# Side-chain swaps in a minibinder against riboflavin kinase

The target is riboflavin kinase from Euryarchaeota.

Target sequence: MRSIMEVETLKRLALMGANKEQVSLSSSIFATSLGMSPQTAARRLSALEEDGYITRVVTPEGQKVRITEKGITCLKSEYRDYCSIFEDGGAPVMRGKVVTGLGEGQYYISLDGYRNQFNDKLGFDPYPGTLNVRLTEPFIPAEHEAVVIAGFKGENRTFGGCKCYPVRIKGVRAAIIRPDRTSYPPNLIEIIAPIKLRESLGLRDGDEVEVTLE

Starting binder sequence: GEKLVLSLNIDDDDDDDDDVTAIDSNGNEIPATATRSDDGDIVTFTTPNGTYTFDLDDDDDTTAATDSNGDTVTIDDIYMAPDQPVIFITVH

Predicted starting complex, target first:
């Protein structure tokens, strides 16, 4: 996004519903809502269209405007910034359902090169296994500070790094673990904890859980 | 008031302004010419209904569209194409 006013203009269009469908507007009415001249509003709309944030159709009654995927992405970046600002005052909560995992995390979690770092950086020695949760909304790692777990050389191969995100689940301190190169969908998370979460919390596939980022 | 839709193709390489139109409220084209200031910021349309002057670089409320009598006209809509080759202005 090129300017603060372009972001504000895009937000105002979204508040009119332009992120969901084409909306009708006139430059004079829209300019009044922004506290600017019709000429300035027209320039802002033209700039948004030129940069690919909106599409427009001109009719005798005015303009019809729709926000593009690029525009929605820009607004979501602003939303993530506000979440970062305010979530220092409250922990974000994620909801999801327990699912069957892939099994590979059990092997990596037990390796001494990782376990030592988990202990030093997370403050617990993980049970060698993961709880897998399919979230109702995707986990977006870029919005959160990661605990970086470095890769290391083993006896016969090199092991890659991962990132951990401290969480709490039903009062248990835990962490989301994400390999640096993952093909998992963004709504699938793997959780490590000092205990076997399924057994200790009586969780089965399909059970709903809340996961709180710390 | 009676609506008037004014248009200008400003991406024309010559100065003859041959892509000027004015459409009245009934959808009929009426005669129109247009001129631009040396810097291109001020556009003046001349029609049988009046002469309308617009400042396209107005960043505040100091400039309003006026007719040939100096009376303020209401701007309903301004559309500028992204590279500004075409401008549509609706007034009443």
């Amino acid at each position: 996004m090129r300017s603060i006013m372009e972001v504000e203009t895009l937000k105002r269009l979204a508040l009119m519903g332009a992120n969901k469908e084409q909306v009708s507007l006139s430059s004079s009415i829209f300019a009044t809502s922004l506290g600017m001249s019709p000429q300035t509003a027209a320039r802002r709309l033209s700039a948004l269209e030129e940069d690919g944030y909106i599409t427009r159709v001109v009719t005798p009654e005015g303009q019809k405007v729709r926000i593009t995927e690029k525009g929605i992405t820009c607004l979501k970046s602003e939303y993530r910034d506000y979440c970062s600002i305010f979530e220092d005052g409250g922990a974000p909560v994620m909801r999801g359902k327990v699912v069957t995992g892939l099994g590979e995390g059990q092997y990596y979690i037990s390796l001494d090169g990782y376990r030592n770092q988990f202990n030093d950086k997370l403050g617990f020695d993980p049970y060698p296994g993961t709880l897998n949760v399919r979230l109702t909304e995707p986990f977006i790692p870029a919005e959160h500070e990661a605990v970086v777990i470095a890769g290391f050389k083993g006896e016969n191969r090199t092991f890659g790094g991962c990132k951990c995100y401290p969480v709490r689940i039903k009062g248990v301190r835990a962490a989301i673990i994400r390999p640096d190169r993952t093909s998992y969908p963004p709504n699938l998370i793997e959780i490590i904890a000092p205990i076997k979460l399924r057994e200790s919390l009586g969780l089965r596939d399909g059970d709903e859980v809340e996961v709180t980022l710390e | 008031g009676e609506k008037l839709v004014l248009s200008l193709n400003i991406d024309d390489d010559d100065d003859d302004d041959d892509d000027v139109t004015a459409i009245d409220s009934n959808g009929n084209e009426i005669p129109a010419t247009a001129t631009r200031s040396d810097d291109g910021d001020i556009v003046t349309f001349t029609t049988p209904n009046g002469t309308y002057t617009f400042d396209l670089d107005d960043d505040d409320d100091t400039t309003a569209a006026t007719d040939s009598n100096g009376d303020t006209v209401t701007i309903d809509d301004i559309y500028m194409a992204p590279d500004q080759p075409v401008i549509f202005i609706t007034v009443h």

All structures and effects on binding described here come from computation, not measurement.

## Trial 1: T63N, D77N, M80L

Swap in T63N, D77N and M80L and the binder is predicted to end up weaker than the template (the best design so far, here the starting one). In the template, binder D77 hydrogen-bonds to target S27 and Q63, M80 rests against target A42 and R43, and T63 grazes target Q39. The variant cannot be placed reliably, and no single swap can be blamed.

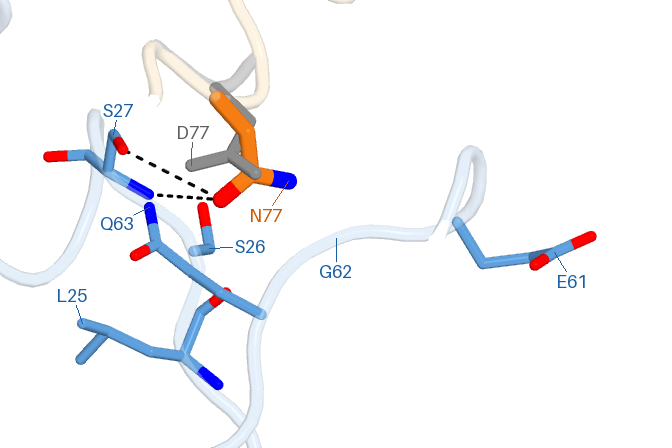
D77N, with the old side chain in gray, the new one in orange and target residues, including S27 and Q63, in blue. Here and below, any dashes link polar atoms that lie close in one sampled model; the text follows the consensus of the predictions, so the two can differ.

## Trial 2: A81I

The computed effect of A81I on binding is unfavorable. A81, on binder strand 7, hydrogen-bonds through its backbone to S46 on a target helix. The variant's position is uncertain, but a bulky, branched side chain may hinder that close backbone approach.

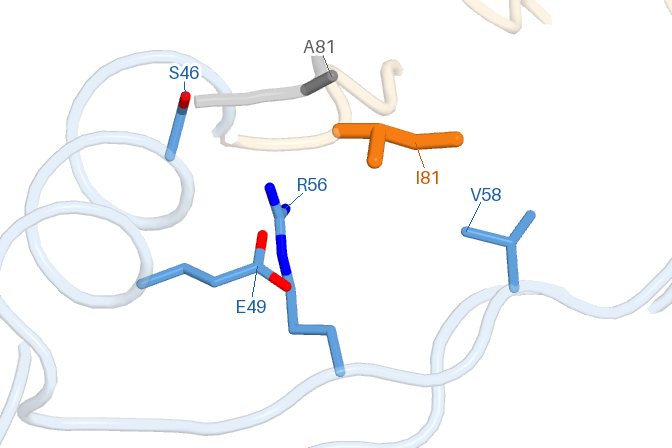
A81I laid onto the template's pose, with target S46, E49, R56 and V58.

## Trial 3: D55Q, D77Q, M80W

The D55Q, D77Q, M80W variant is expected to bind more weakly than the template. Binder D55 makes a backbone hydrogen bond to target Q39, while D77 and M80 meet the target with their side chains. All the replacements are larger, so crowding is plausible, though no dependable complex emerges to show it.

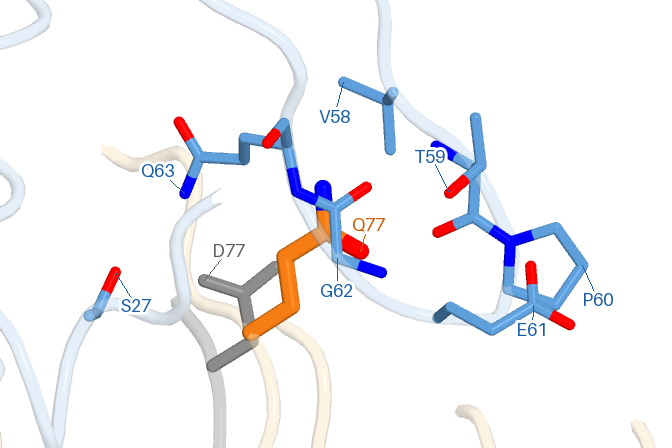
D77Q laid onto the template's pose, near target S27, V58 and Q63.

## Trial 4: D76E

Of the template and the D76E variant, neither is predicted to be the better binder. Binder D76 bonds to target S26 and S28 through its backbone, which may explain why a longer acidic side chain makes little difference. The variant's own contacts are unresolved, and the starting design remains the template.

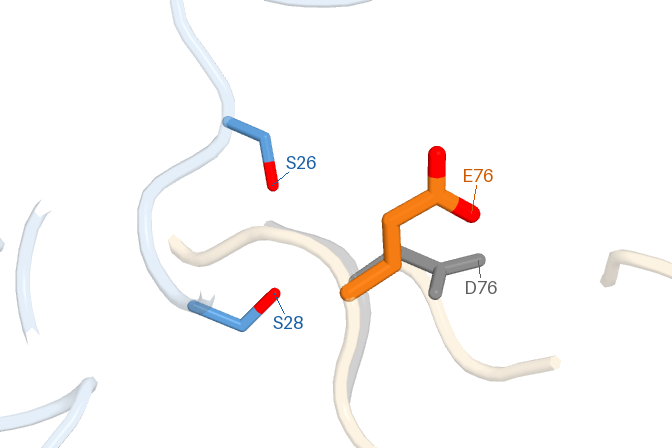
D76E beside target S26 and S28.

## Trial 5: T63N, D77N, F88W

With T63N, D77N and F88W, the binder is predicted to outperform the template. Binder F88, on strand 8, has no consistent contact, whereas W88 lies against target V58 and G62 and hydrogen-bonds to the backbone of target P60. Tryptophan offers a larger ring and an NH donor that phenylalanine lacks.

Binder N77 keeps the bonds to target S27 and Q63 and adds one to the backbone of target L25, plausibly because an amide can donate as well as accept. Binder N63 settles against target P38, while binder Y79 loses contact with target Q63, and binder P82 with target E49 and E50. T63N and D77N also appear in trial 1, but alongside M80L, so the credit cannot be separated. All three swaps enter the template.

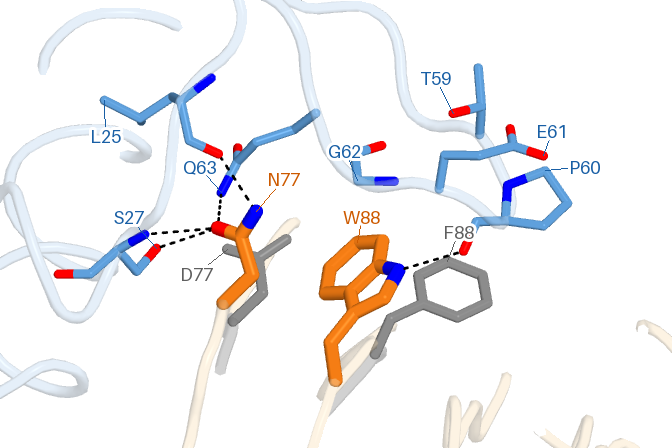
D77N and F88W, with target L25, S27 and T59 through Q63.

## Trial 6: M80L

Swap in M80L alone and the modelled binder ends up weaker. Binder M80 lies against target Q39 and A42, with its backbone bonded to target S46. The variant has no trustworthy placement. Branched leucine may fit less easily than flexible methionine, at least in this template, which keeps M80.

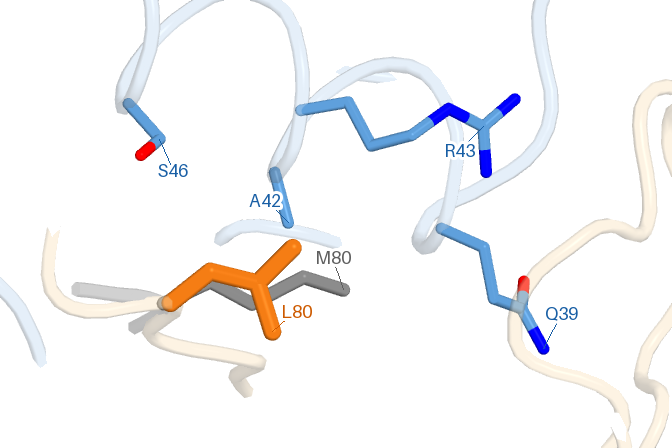
M80L facing target Q39, A42, R43 and S46.

## Trial 7: T62S

For T62S, the predicted effect on binding is favorable. T62, in a binder loop, only brushes target P38 and Q39. S62, a methyl group smaller, makes no lasting contact, and binder N63 also loses its packing against target P38. The contacts do not explain the gain. S62 joins the template.

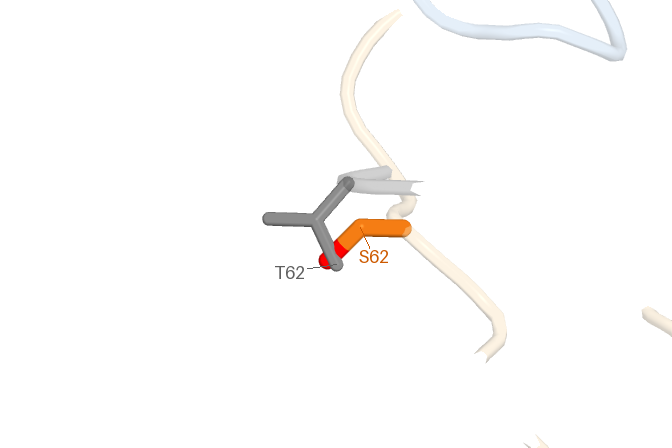
T62S, with no target residue near enough to draw.

## Trial 8: I78F, W88F

The I78F, W88F variant is expected to show much weaker binding than the template. Binder I78 nestles against target P38, Q39 and A42, and W88 hydrogen-bonds to the backbone of target T59 and P60. No reliable complex is obtained. Phenylalanine may be too bulky at 78 and cannot supply the ring NH at 88, so either swap could be responsible.

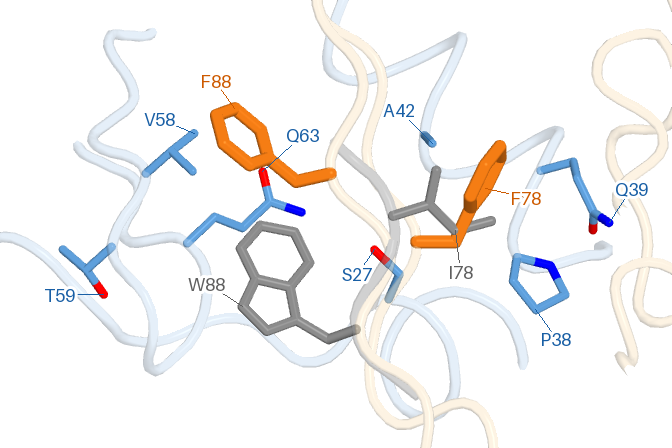
I78F and W88F laid onto the template's pose, near target P38, Q39, A42, V58 and T59.

## Trial 9: L56V, N77D, V86A

Between the template and the L56V, N77D, V86A variant, the predicted better binder is the template, by a wide margin. The variant's contacts are uncertain. N77D removes the amide that bonds to the backbone of target L25. The other swaps shrink binder L56, whose backbone bonds to target R43, and binder V86, which skims target V58. Their separate costs are unknown.

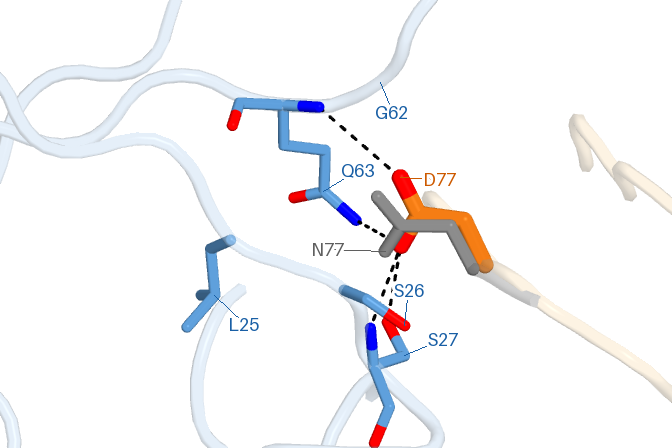
N77D among target L25, S26, S27, G62 and Q63.

## Trial 10: D55E, L56Q, D61L

With D55E, L56Q and D61L, the binder greatly underperforms the template in the prediction. Binder D55 and L56 make backbone bonds to target Q39 and R43, and binder D61 lightly touches target S37, P38 and Q39. These contacts depend little on side chains and the variant cannot be positioned with confidence, so the loss is unexplained.

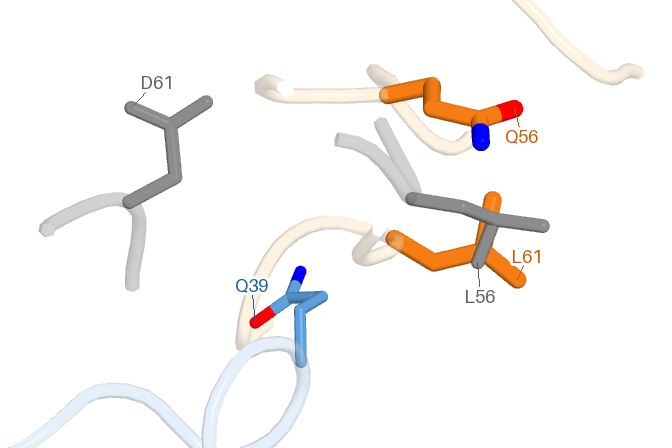
D61L and L56Q laid onto the template's pose, with target Q39.

## Trial 11: D58T, D59E, N77S

Swap in D58T, D59E and N77S and the binder is predicted to end up far weaker. Binder D58 and D59 bond through their backbones to target S37 and T40. The new arrangement is unresolved. Serine may be too short to bridge target L25, S27 and Q63 as N77 does, and the loop swaps may add to the loss.

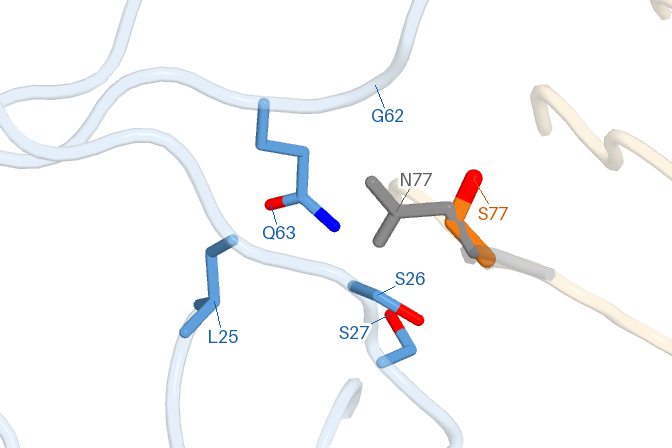
N77S with target L25, S26, S27, G62 and Q63.

## Trial 12: I78V

The computed effect of I78V on binding is strongly unfavorable. Binder I78 fits against target P38, Q39 and A42 while its backbone bonds to target S27 and Q63. Valine is just one carbon smaller, yet the variant finds no convincing placement. This suggests that the patch needs to be filled closely, and that hydrophobic character alone is insufficient.

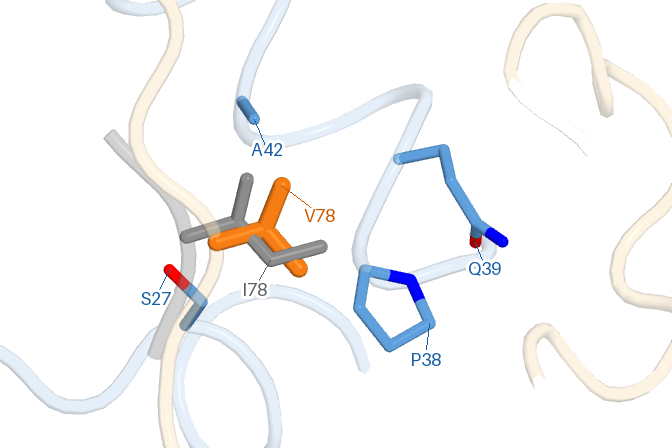
I78V against target S27, P38, Q39 and A42.

## Trial 13: D61P, M80L, V86I

The D61P, M80L, V86I variant is expected to bind more strongly than the template. Binder P61 rests on target M36, replacing the glancing contacts of D61, and may stiffen its loop. Binder L80 retains methionine's packing on target A42 and R43 and the backbone bonds to target S46 and R56, but loses target Q39. Binder I86, like V86, only grazes target V58.

Since M80L alone is unfavorable in trial 6, its companions may offset or accommodate it. All three swaps are carried forward.

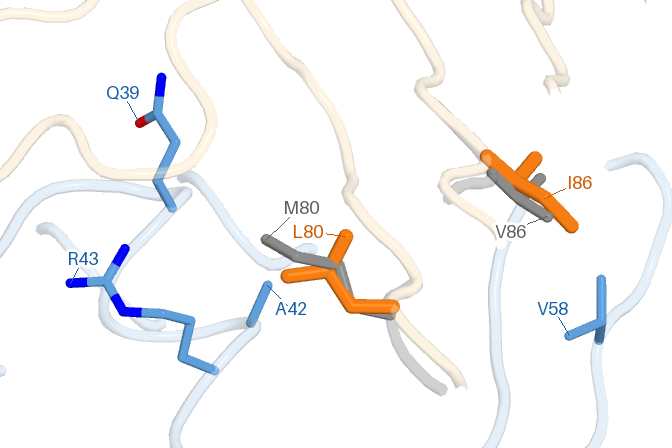
M80L and V86I, with target Q39, A42, R43 and V58.

## Trial 14: D59S

Of the template and the D59S variant, the template is predicted to be much the better binder. Both aspartate and serine at this binder loop position make only faint contact with target S37, T40 and R43, so the contacts do not account for the difference. Losing a negative charge near the positive R43 is one possible cause.

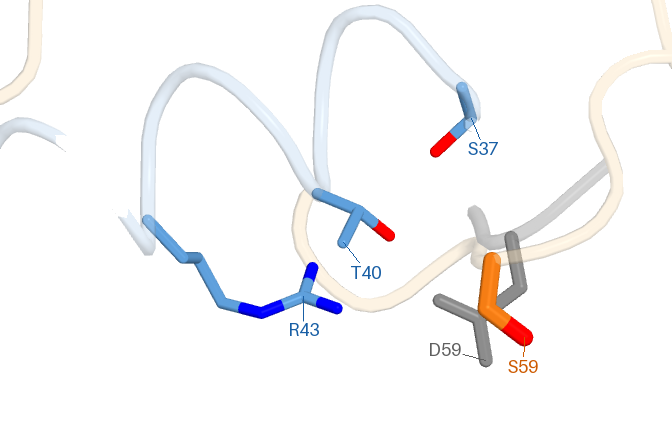
D59S near target S37, T40 and R43.

## Trial 15: I75H

With I75H, the modelled binder falls far short of the template. I75, on binder strand 7, leans on target P38 and makes a backbone bond to target S28. The variant's position is unclear, but a flat, more polar histidine may suit the proline surface less well than isoleucine does.

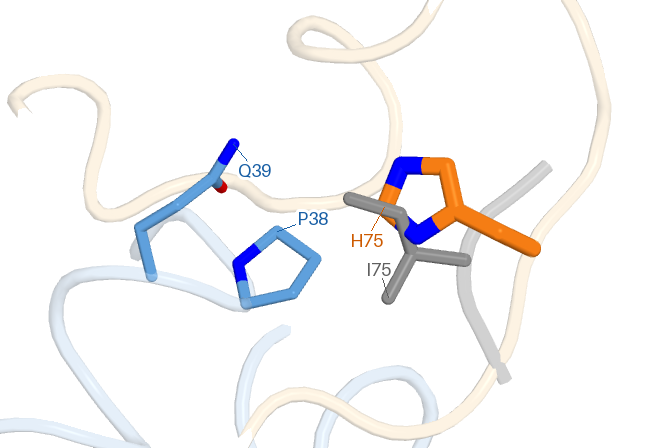
I75H laid onto the template's pose, with target P38 and Q39.

## Trial 16: L80Y

Swap in L80Y and predicted binding becomes much weaker. Binder L80 sits against target A42 and R43, with its backbone bonded to target S46 and R56. Tyrosine's large, rigid ring may not fit so close to this helix, although no reliable structure confirms it.

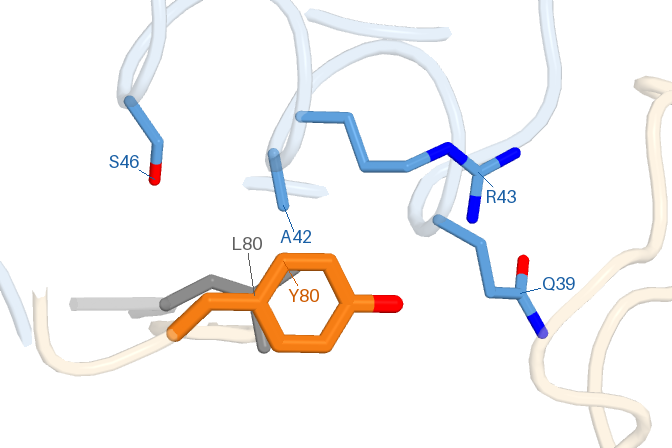
L80Y facing target Q39, A42, R43 and S46.

## Trial 17: L80H

For L80H, the computed effect on binding is sharply unfavorable. The same packing against target A42 and R43 is at stake, and the new contacts are again undetermined. Together with tyrosine, and less directly tryptophan in trial 3, histidine suggests that binder position 80 tolerates rings poorly. The template keeps L80.

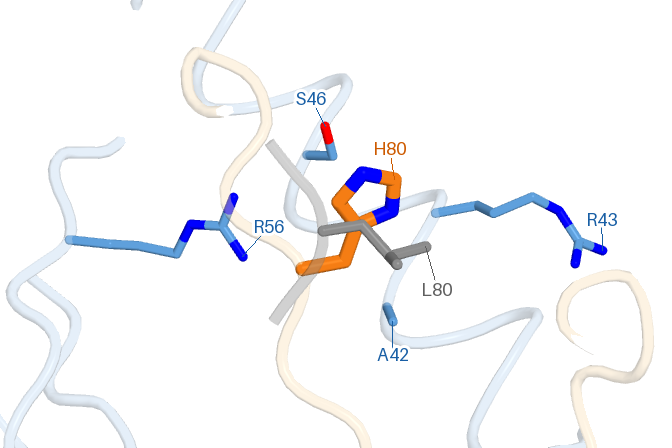
L80H laid onto the template's pose, with target A42, R43, S46 and R56.

## Trial 18: D83N, P85V

The D83N, P85V variant is expected to show stronger binding than the template. Neither binder position contacts the target consistently, before or after, so the effect may be indirect. Valine could regularize strand 8 by restoring the backbone NH that proline lacks, and N83 removes a charge from the preceding loop. Neither swap is tested alone, and both are kept.

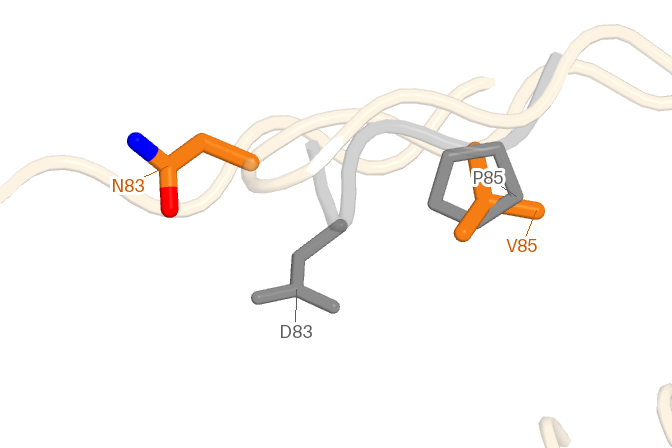
D83N and P85V, with the old binder laid onto the new pose and no target residue near enough to draw.

## Final design and target preferences

The trial 18 variant is the best design overall, with far better predicted binding than the start and a confidently modelled interface. It carries D61P, T62S, T63N, D77N, M80L, D83N, P85V, V86I and F88W.

Final binder sequence: GEKLVLSLNIDDDDDDDDDVTAIDSNGNEIPATATRSDDGDIVTFTTPNGTYTFDLDDDDPSNAATDSNGDTVTIDNIYLAPNQVIIWITVH

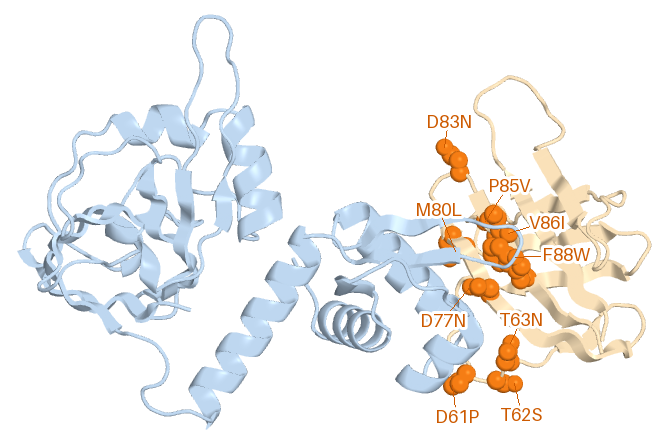
The final complex, with the target in pale blue, the binder in pale orange and side chains that differ from the start as orange spheres.

The predictions favor an interface built on binder residues 75 to 80, whose backbone hydrogen-bonds to target S26, S27, S28, S46, R56 and Q63. Along this strand they favor aliphatic side chains facing the target helix: isoleucine at 75 and 78, and methionine or, with its accompanying swaps, leucine at 80. The best designs have asparagine at 77, bridging target L25, S27 and Q63, and tryptophan at 88, against target V58 and the following loop, though neither is tested alone. Binder Y79 and I86 also pack against target V58.

In the binder loop, the predictions favor keeping aspartate at 59, which joins binder D57 in salt bridges to target R43 in the final model. Position 76 accepts either acidic residue. The swaps to avoid, by these predictions, are shortening I78, placing histidine at 75 or a ring at 80, enlarging A81 to isoleucine, and trading the charge at 59 for serine.